User: The target is an iron chaperone from Lactobacillaceae. The site combines helices with a loop, and its few hydrophobic side chains lie among charged and polar ones. How can a nanobody cover such a surface and compensate the groups it takes away from water?

Target sequence: MKKNIEINNYINNLEEVSDQELAKHVRKIFFDNLPDDCEEKISYQMPGYYLNGPVIYFAIAAKHVGIYPTPAGVEAAVDQGLLDGYKYSKGAIQIPKNDPQFDSLIVKIIKLRVAQKIEE

Starting nanobody sequence: EVQLVESGGGLVQTGDSLRLSCAASGSTISKNSAAWFRQAPGKQRELVARVLSSGAAFYADFAKVRFTISRDTAKQTVYLQMSSLRPEDTAVYYCAVFKGATDYWGQGTQVTVSS

Here is the predicted structure of the unmutated complex.
């Protein structure tokens, strides 16, 4: 997957250095788990990932990372019981920055969403 | 499979220092992020510090001044240097390594800080 300088700018504009490092970490998780032909670009003022349409987005908030796998992705994660104890809405999942399962939950959500895109 | 071996816990007095160690099998530490969590009796497990695969560190607010996370990729070991220990630091400290969709946890090492 080709790195897009627009996401570099998003990261560099985060106020806290710790948030910049966390965003780089989440971006690496996305690179390691998304198909190589995904496109990385800014959409809705946040990092977005596309493969013949939207796959997933992330954004850094004050106390959590927002993961936006589309409504279909949230529904699948709920159906698999992945979101028990997490705050979520129709198209958004909140993962606290201090969550004990931070990395693995993000990876599982990505894999669910990629599987959906492949089946389309 | 990742195996994690924690060491360095014990009974200490207020103001003391301790260094916790977490040795990981294989080349796990050089490729993955790792963390220390702690859990006091009756409380939820909480992040102490995290080291990303890049080597950058991330700390909980209570740990920013007194604790340092580091790693030795040659020894595949993650360290937590704890200074100026207080009774409220009394907890079981857990090492964790995050590899893909799988989280690996050590069995924990007890740190007890007497006043």
């Amino acid at each position: 997957m080709k790195k897009n300088i627009e996401i570099n700018n998003y990261i560099n504009n985060l106020e806290e250095v710790s948030d910049q490092e966390l965003a780089k970490h989440v971006r690496k998780i996305f690179f390691d788990n998304l198909p190589d032909d995904c496109e990385e670009k800014i959409s809705y003022q946040m990092p977005g990932y596309y493969l013949n349409g939207p796959v997933i987005y992330f954004a850094i908030a004050a106390k959590h990372v927002g993961i936006y796998p589309t409504p279909a992705g949230v529904e699948a994660a709920v159906d698999q019981g992945l979101l028990d104890g997490y705050k979520y809405s129709k198209g958004a999942i909140q993962i606290p920055k201090n969550d004990p399962q931070f990395d693995s939950l993000i990876v599982k959500i990505i894999k669910l969403r990629v599987a959906q895109k492949i089946e389309e | 499979e990742v195996q994690l071996v924690e060491s360095g816990g014990g009974l200490v007095q207020t103001g003391d220092s301790l260094r916790l160690s977490c040795a990981a099998s294989g080349s796990t530490i050089s490729k993955n992020s790792a963390a220390w969590f702690r859990q006091a009796p009756g409380k939820q497990r909480e992040l102490v510090a995290r080291v990303l695969s890049s080597g950058a560190a991330f700390y909980a607010d209570f740990a920013k001044v007194r604790f340092t996370i580091s790693r030795d990729t040659a020894k595949q070991t993650v360290y937590l240097q704890m200074s100026s220990l207080r009774p409220e630091d009394t907890a079981v400290y857990y090492c964790a390594v995050f590899k893909g969709a799988t989280d690996y946890w050590g069995q924990g090492t007890q740190v007890t800080v007497s006043s």

Model: In general, buried polar groups need partners and nonpolar patches need a close fit. All structures and binding effects here are computed, not measured. Numbering is sequential along each chain, without an antibody scheme, and both chains have a D103.

In the starting model, target D103 forms a salt bridge with binder R50, hydrogen-bonds to binder S33 and lies against binder F98. The binder's own D103 hydrogen-bonds to target S104. Binder L52, A56 and A101 rest on the target's helices, while framework residues F37, L47 and W105 meet its loop. Each step is compared with the parent, the best design so far.

User: After R50T/A101D, does the binder bind the target more or less avidly?

Model: Far less avidly, the prediction says. In the parent, R50 in CDR2 pairs with target D103, and A101 in CDR3 sits against target V107 and K108. The variant has no reliable modelled pose. Removing a positive charge and adding a negative one may both hurt, but their effects cannot be separated. The parent stays.

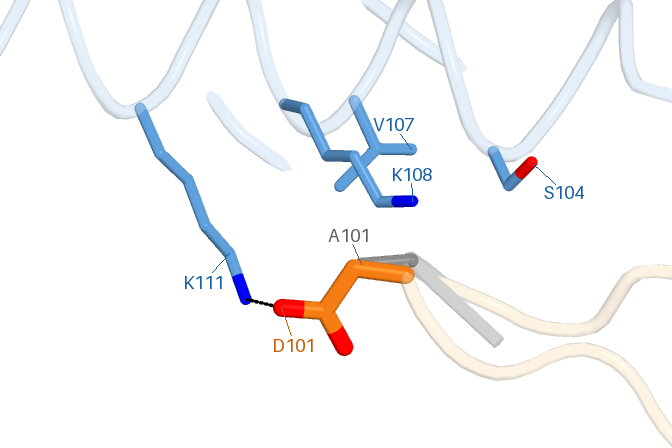
A101D is shown near target S104, V107, K108 and K111, with the old side chain gray, the new one orange and target residues blue. Only one of the repeated predictions is pictured each time, with dashes for its possible hydrogen bonds; some don't hold up in repeat predictions, and the text doesn't count them.

User: Would R50L/F98N bind less well than the parent?

Model: Yes, it is predicted to bind much less well, and is dropped. Binder R50 and F98, in CDR3, both meet target D103. Leucine cannot form a salt bridge, and asparagine lacks the broad face of a ring. Either loss could explain why no convincing complex emerges.

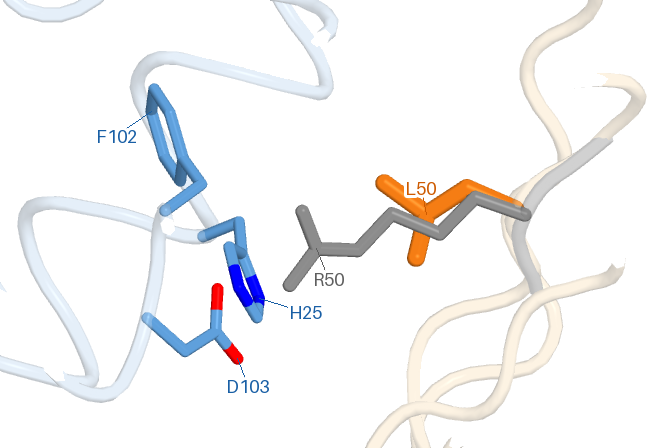
R50L is shown with target H25, F102 and D103, the variant laid onto the parent's pose.

User: Would D103I hurt the binder's grip on the target?

Model: Yes, it would sharply weaken predicted binding, so the parent stays. This CDR3 aspartate hydrogen-bonds to target S104, which an isoleucine side chain cannot do. The variant's placement is uncertain, but this parent may depend on that bond.

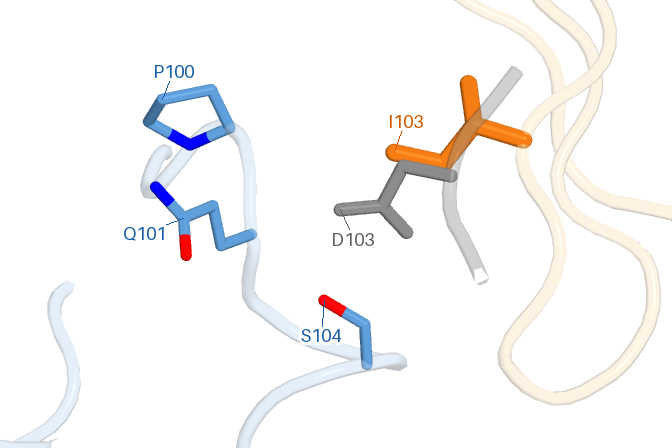
Binder D103I is shown with target P100, Q101 and S104.

User: After G100N, is binding more or less avid?

Model: Less avid in the model, so glycine is kept. G100 in CDR3 grazes target D103, S104 and V107, while asparagine grazes S104 and V107. That small difference explains little. The loop may prefer glycine's backbone freedom.

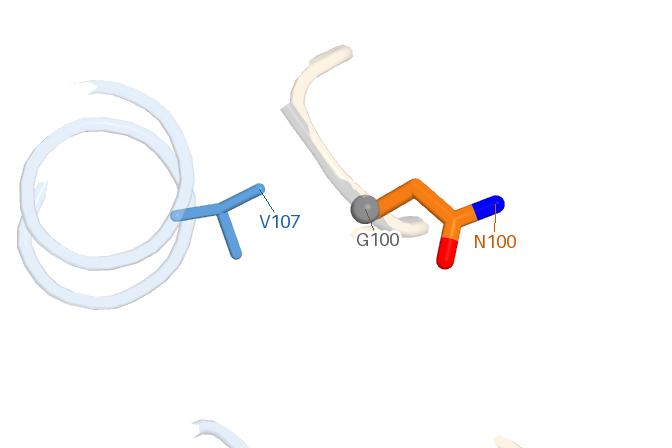
G100N is shown beside target V107.

User: Would T102Y/D103L bind less well than the parent?

Model: Yes, far less well by prediction, and neither mutation is kept. In CDR3, T102 only brushes target S104, while binder D103 hydrogen-bonds to it. No dependable pose is found. Losing that bond is again a plausible cause, though the bulky tyrosine may contribute.

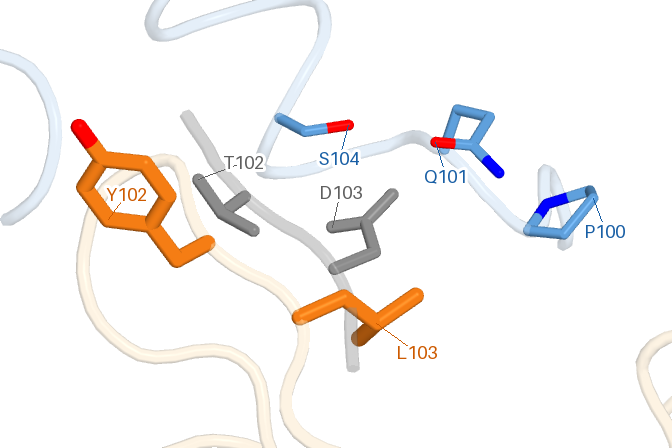
Binder T102Y/D103L is shown with target P100, Q101 and S104.

User: Would R50H hurt the grip?

Model: Yes, computed binding weakens greatly, and arginine stays. With no settled pose, the reason is an inference: histidine is shorter and mostly uncharged at neutral pH, so it probably cannot replace the salt bridge to target D103. Changing this position alone is enough for a large loss.

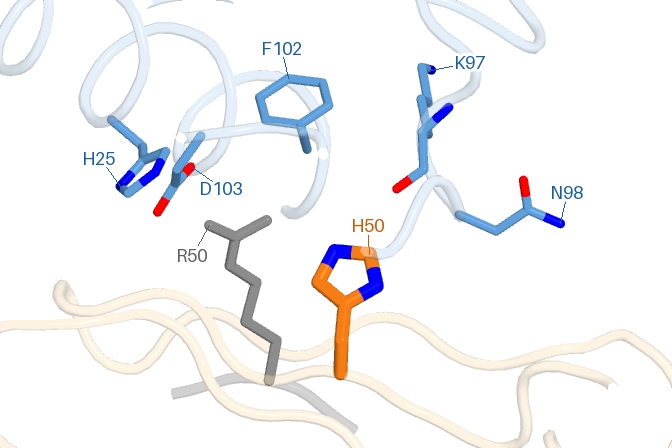
R50H is shown with target H25, K97, N98, F102 and D103.

User: After S33Q, does the nanobody bind more or less avidly?

Model: Much less avidly, the model suggests, so serine remains. S33 in CDR1 offers a small hydroxyl to target D103. Glutamine can also form hydrogen bonds, but may be too long for the space. The variant cannot be placed reliably enough to confirm that.

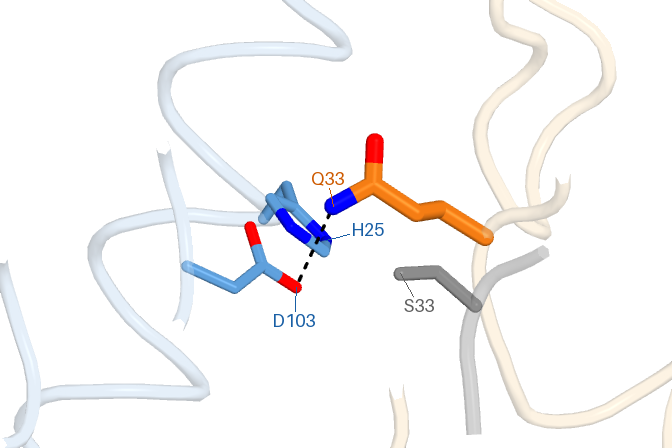
S33Q is shown with target H25 and D103.

User: Would R50N bind less well than the parent?

Model: Yes, it is expected to bind far less well, and is set aside. Its binding geometry is unresolved. Asparagine lacks both the reach and the charge that arginine brings to target D103, so polarity alone appears insufficient.

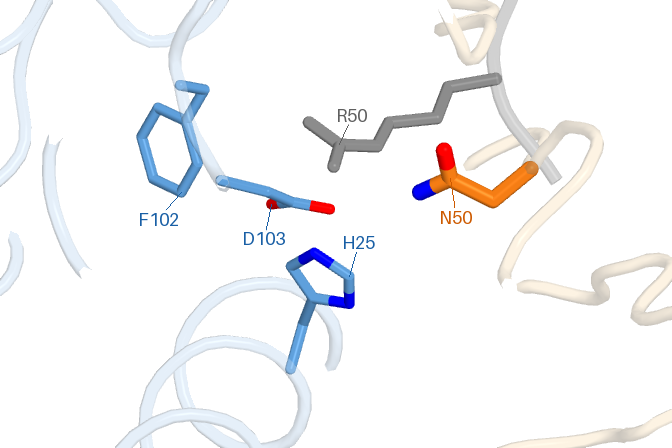
R50N is shown with target H25, F102 and D103.

User: Would S33A/D103I hurt the binder's hold?

Model: Yes, the predicted hold is much weaker, and the parent stands. The mutations remove the binder groups that hydrogen-bond to target D103 and S104, respectively, and no clear pose remains. D103I alone already does badly in this parent, so the step says little about S33A.

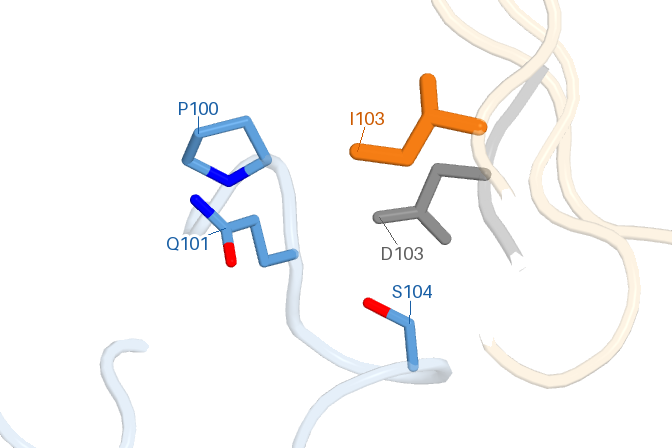
Binder D103I is shown near target P100, Q101 and S104.

User: After N32Y/T102D, is binding more or less avid?

Model: More avid, according to the prediction, and this becomes the parent. Position 32 in CDR1 makes no consistent target contact as either residue, and position 102 in CDR3 only skims target S104 before and after. The contacts do not explain the gain, and neither mutation can be credited alone.

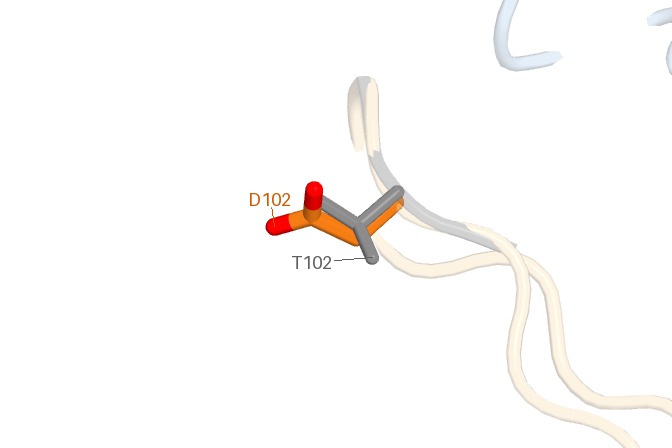
T102D is shown, with no target residue close enough to draw.

User: Would S53P/A56V bind less well than this parent?

Model: No, it is predicted to bind better, and both CDR2 mutations carry forward. Binder S53 scarcely reaches target K28, whereas proline rests against target H25. At binder position 56, valine keeps alanine's contact with target E21 and adds S18. More nonpolar surface against the helix may improve the fit, and proline may stiffen the loop, though their shares are unknown.

Contacts also shift elsewhere. Binder S33 gains a hydrogen bond to target H25, binder R50 gains one to the backbone of target K97, and binder L47 now meets target P100. Binder D103 loses its hydrogen bond to target S104.

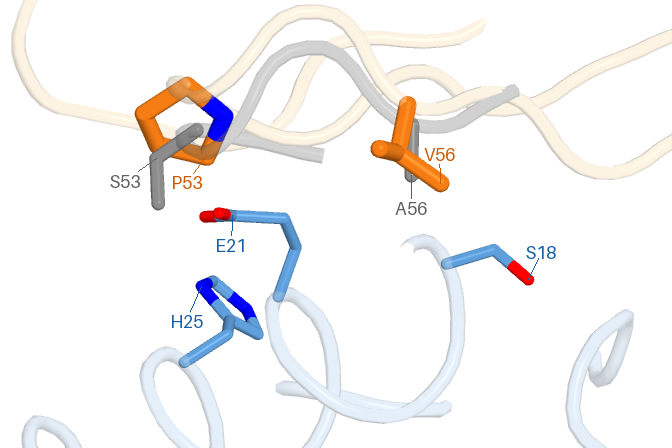
S53P/A56V is shown with target S18, E21 and H25, the old binder laid onto the new pose.

User: Would F58Y hurt the grip?

Model: No, it would improve the modelled grip, and it joins the parent. Either ring at this CDR2 position lies against target L22, K97 and N98. Tyrosine's hydroxyl may suit the partly polar surroundings, but no new hydrogen bond appears, so the cause is uncertain.

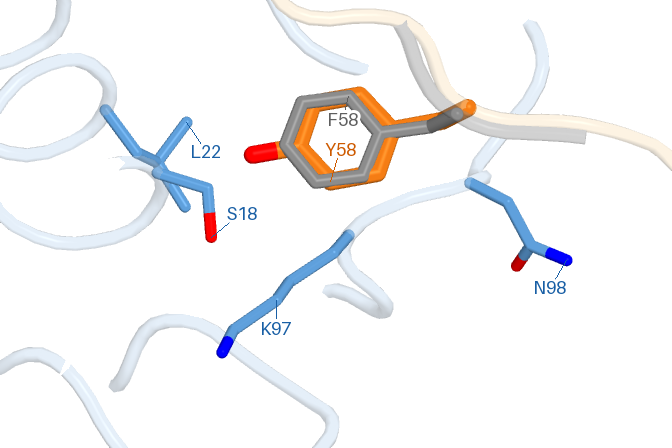
F58Y is shown with target S18, L22, K97 and N98.

User: After S33V/Y59R, does it bind more or less avidly?

Model: Far less avidly in the prediction, so the parent is unchanged. Binder S33 now hydrogen-bonds to target H25 and D103, which valine's side chain cannot do. Y59 in CDR2 bonds to target N98 through its backbone, something arginine could in principle preserve. That casts suspicion on S33V, but with paired mutations and no trustworthy pose, either could be responsible.

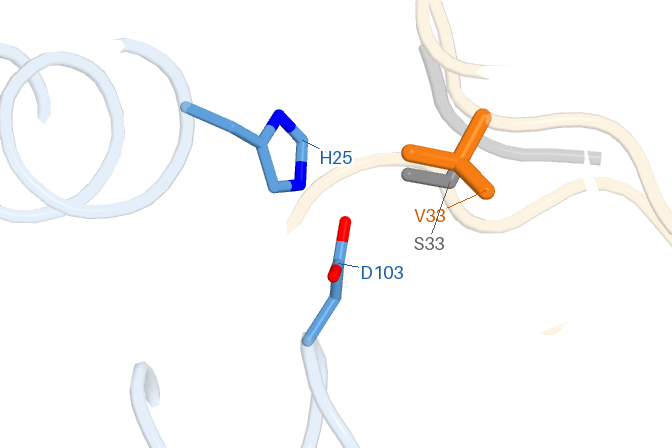
S33V is shown with target H25 and D103.

User: Would D103I, made in the current parent, bind less well?

Model: No, here it is predicted to bind better, and it is kept. Both aspartate and isoleucine make only glancing contact with target S104. In the starting design, where the same mutation does badly, the aspartate has a hydrogen bond to lose. That bond disappears with S53P/A56V, which plausibly frees the position. Shedding an unpaired charge near the interface might then help, though the contacts do not establish this.

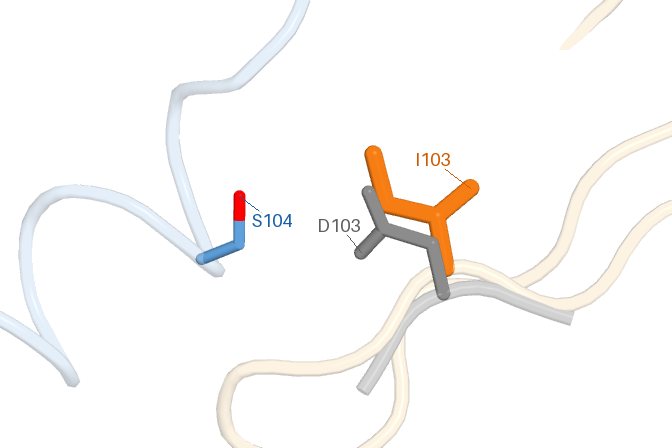
Binder D103I is shown beside target S104.

User: Would R50I/Y59F hurt the binder's hold?

Model: Yes, it would greatly weaken computed binding, and is not carried forward. In the parent, R50 pairs with target D103, bonds to the backbone of target K97 and leans on target F102. Isoleucine can supply neither polar interaction, whereas phenylalanine could retain binder Y59's backbone bond to target N98. R50I is the likelier cause, but the variant has no credible pose to check.

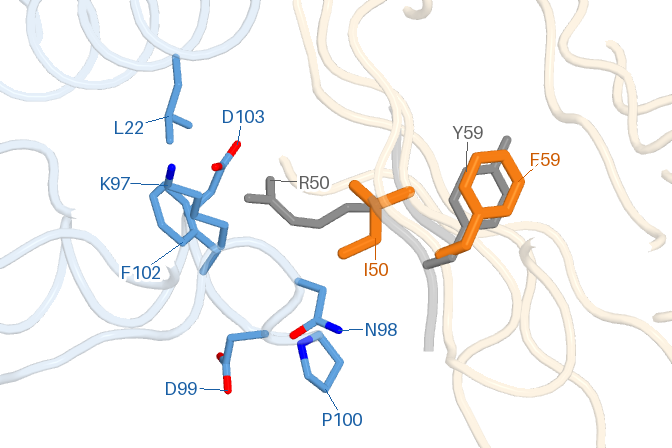
R50I/Y59F is shown with target residues including K97, N98, F102 and D103.

User: After S33A/R50K, is binding more or less avid?

Model: Much less avid, as modelled, and the parent stays. Alanine merely brushes target H25 and D103, without serine's hydrogen bonds. Lysine bonds to the backbone of target K97 and D99 and lies against N98, but loses arginine's salt bridge to target D103 and its contact with F102. A positive charge evidently does not guarantee the same pairing. Depriving target D103 of both polar partners may explain the loss, although neither mutation is isolated.

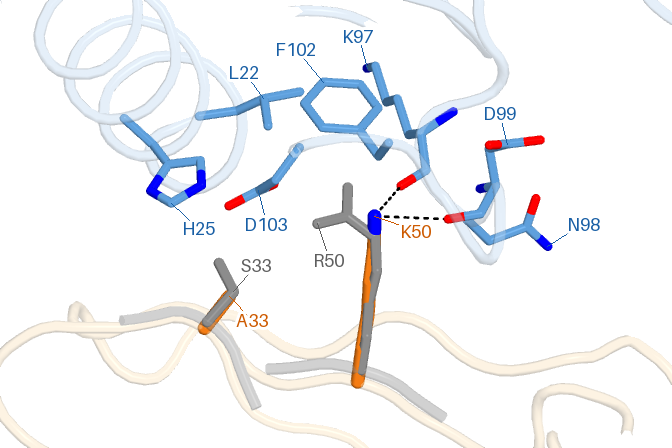
S33A/R50K is shown with target residues including H25, K97, N98, D99, F102 and D103.

User: Which design comes out best overall?

Model: The one carrying N32Y/S53P/A56V/F58Y/T102D/D103I. It is predicted to bind far better than the start, and its interface is modelled with confidence.

Its sequence: EVQLVESGGGLVQTGDSLRLSCAASGSTISKYSAAWFRQAPGKQRELVARVLPSGVAYYADFAKVRFTISRDTAKQTVYLQMSSLRPEDTAVYYCAVFKGADIYWGQGTQVTVSS

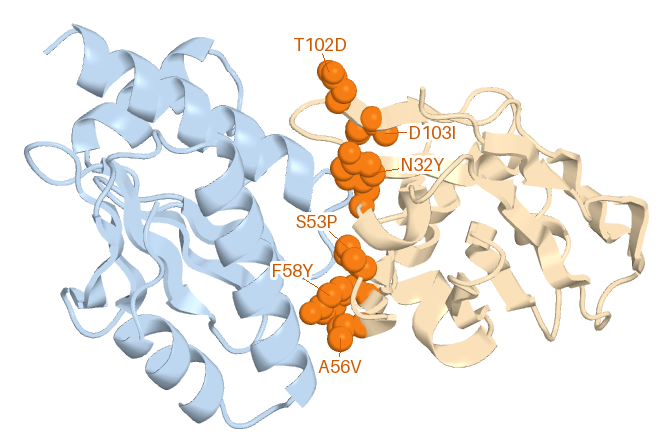
The whole final complex is shown with the target pale blue, the binder pale orange and the side chains that differ from the start as orange spheres.

User: What does this target want from a binder?

Model: The predictions favor well-matched polar partners for target D103: a long, positive arginine at binder position 50 and a small serine at 33, which also reaches target H25. Every variant replacing either fares much worse, though only R50H, R50N and S33Q test them alone.

Around that center, they favor close packing. Binder L52, P53, S54 and V56 cover the helix bearing target S18, E21, L22 and H25, with proline and valine favored as a pair. Tyrosine is preferred to phenylalanine at binder position 58, against target L22, K97 and N98, and binder Y59 adds a backbone bond to N98. Hydrophobic binder residues complete the interface: F37 and L47 on target P100, F98 on target D103, and A101 on target V107 and K108.

The predictions argue against shortening or neutralizing binder R50, enlarging S33 or removing its hydroxyl, and putting asparagine at G100. They favor isoleucine at binder position 103 only in the parent where aspartate no longer bonds to target S104, so check what a polar side chain does in the current pose before replacing it.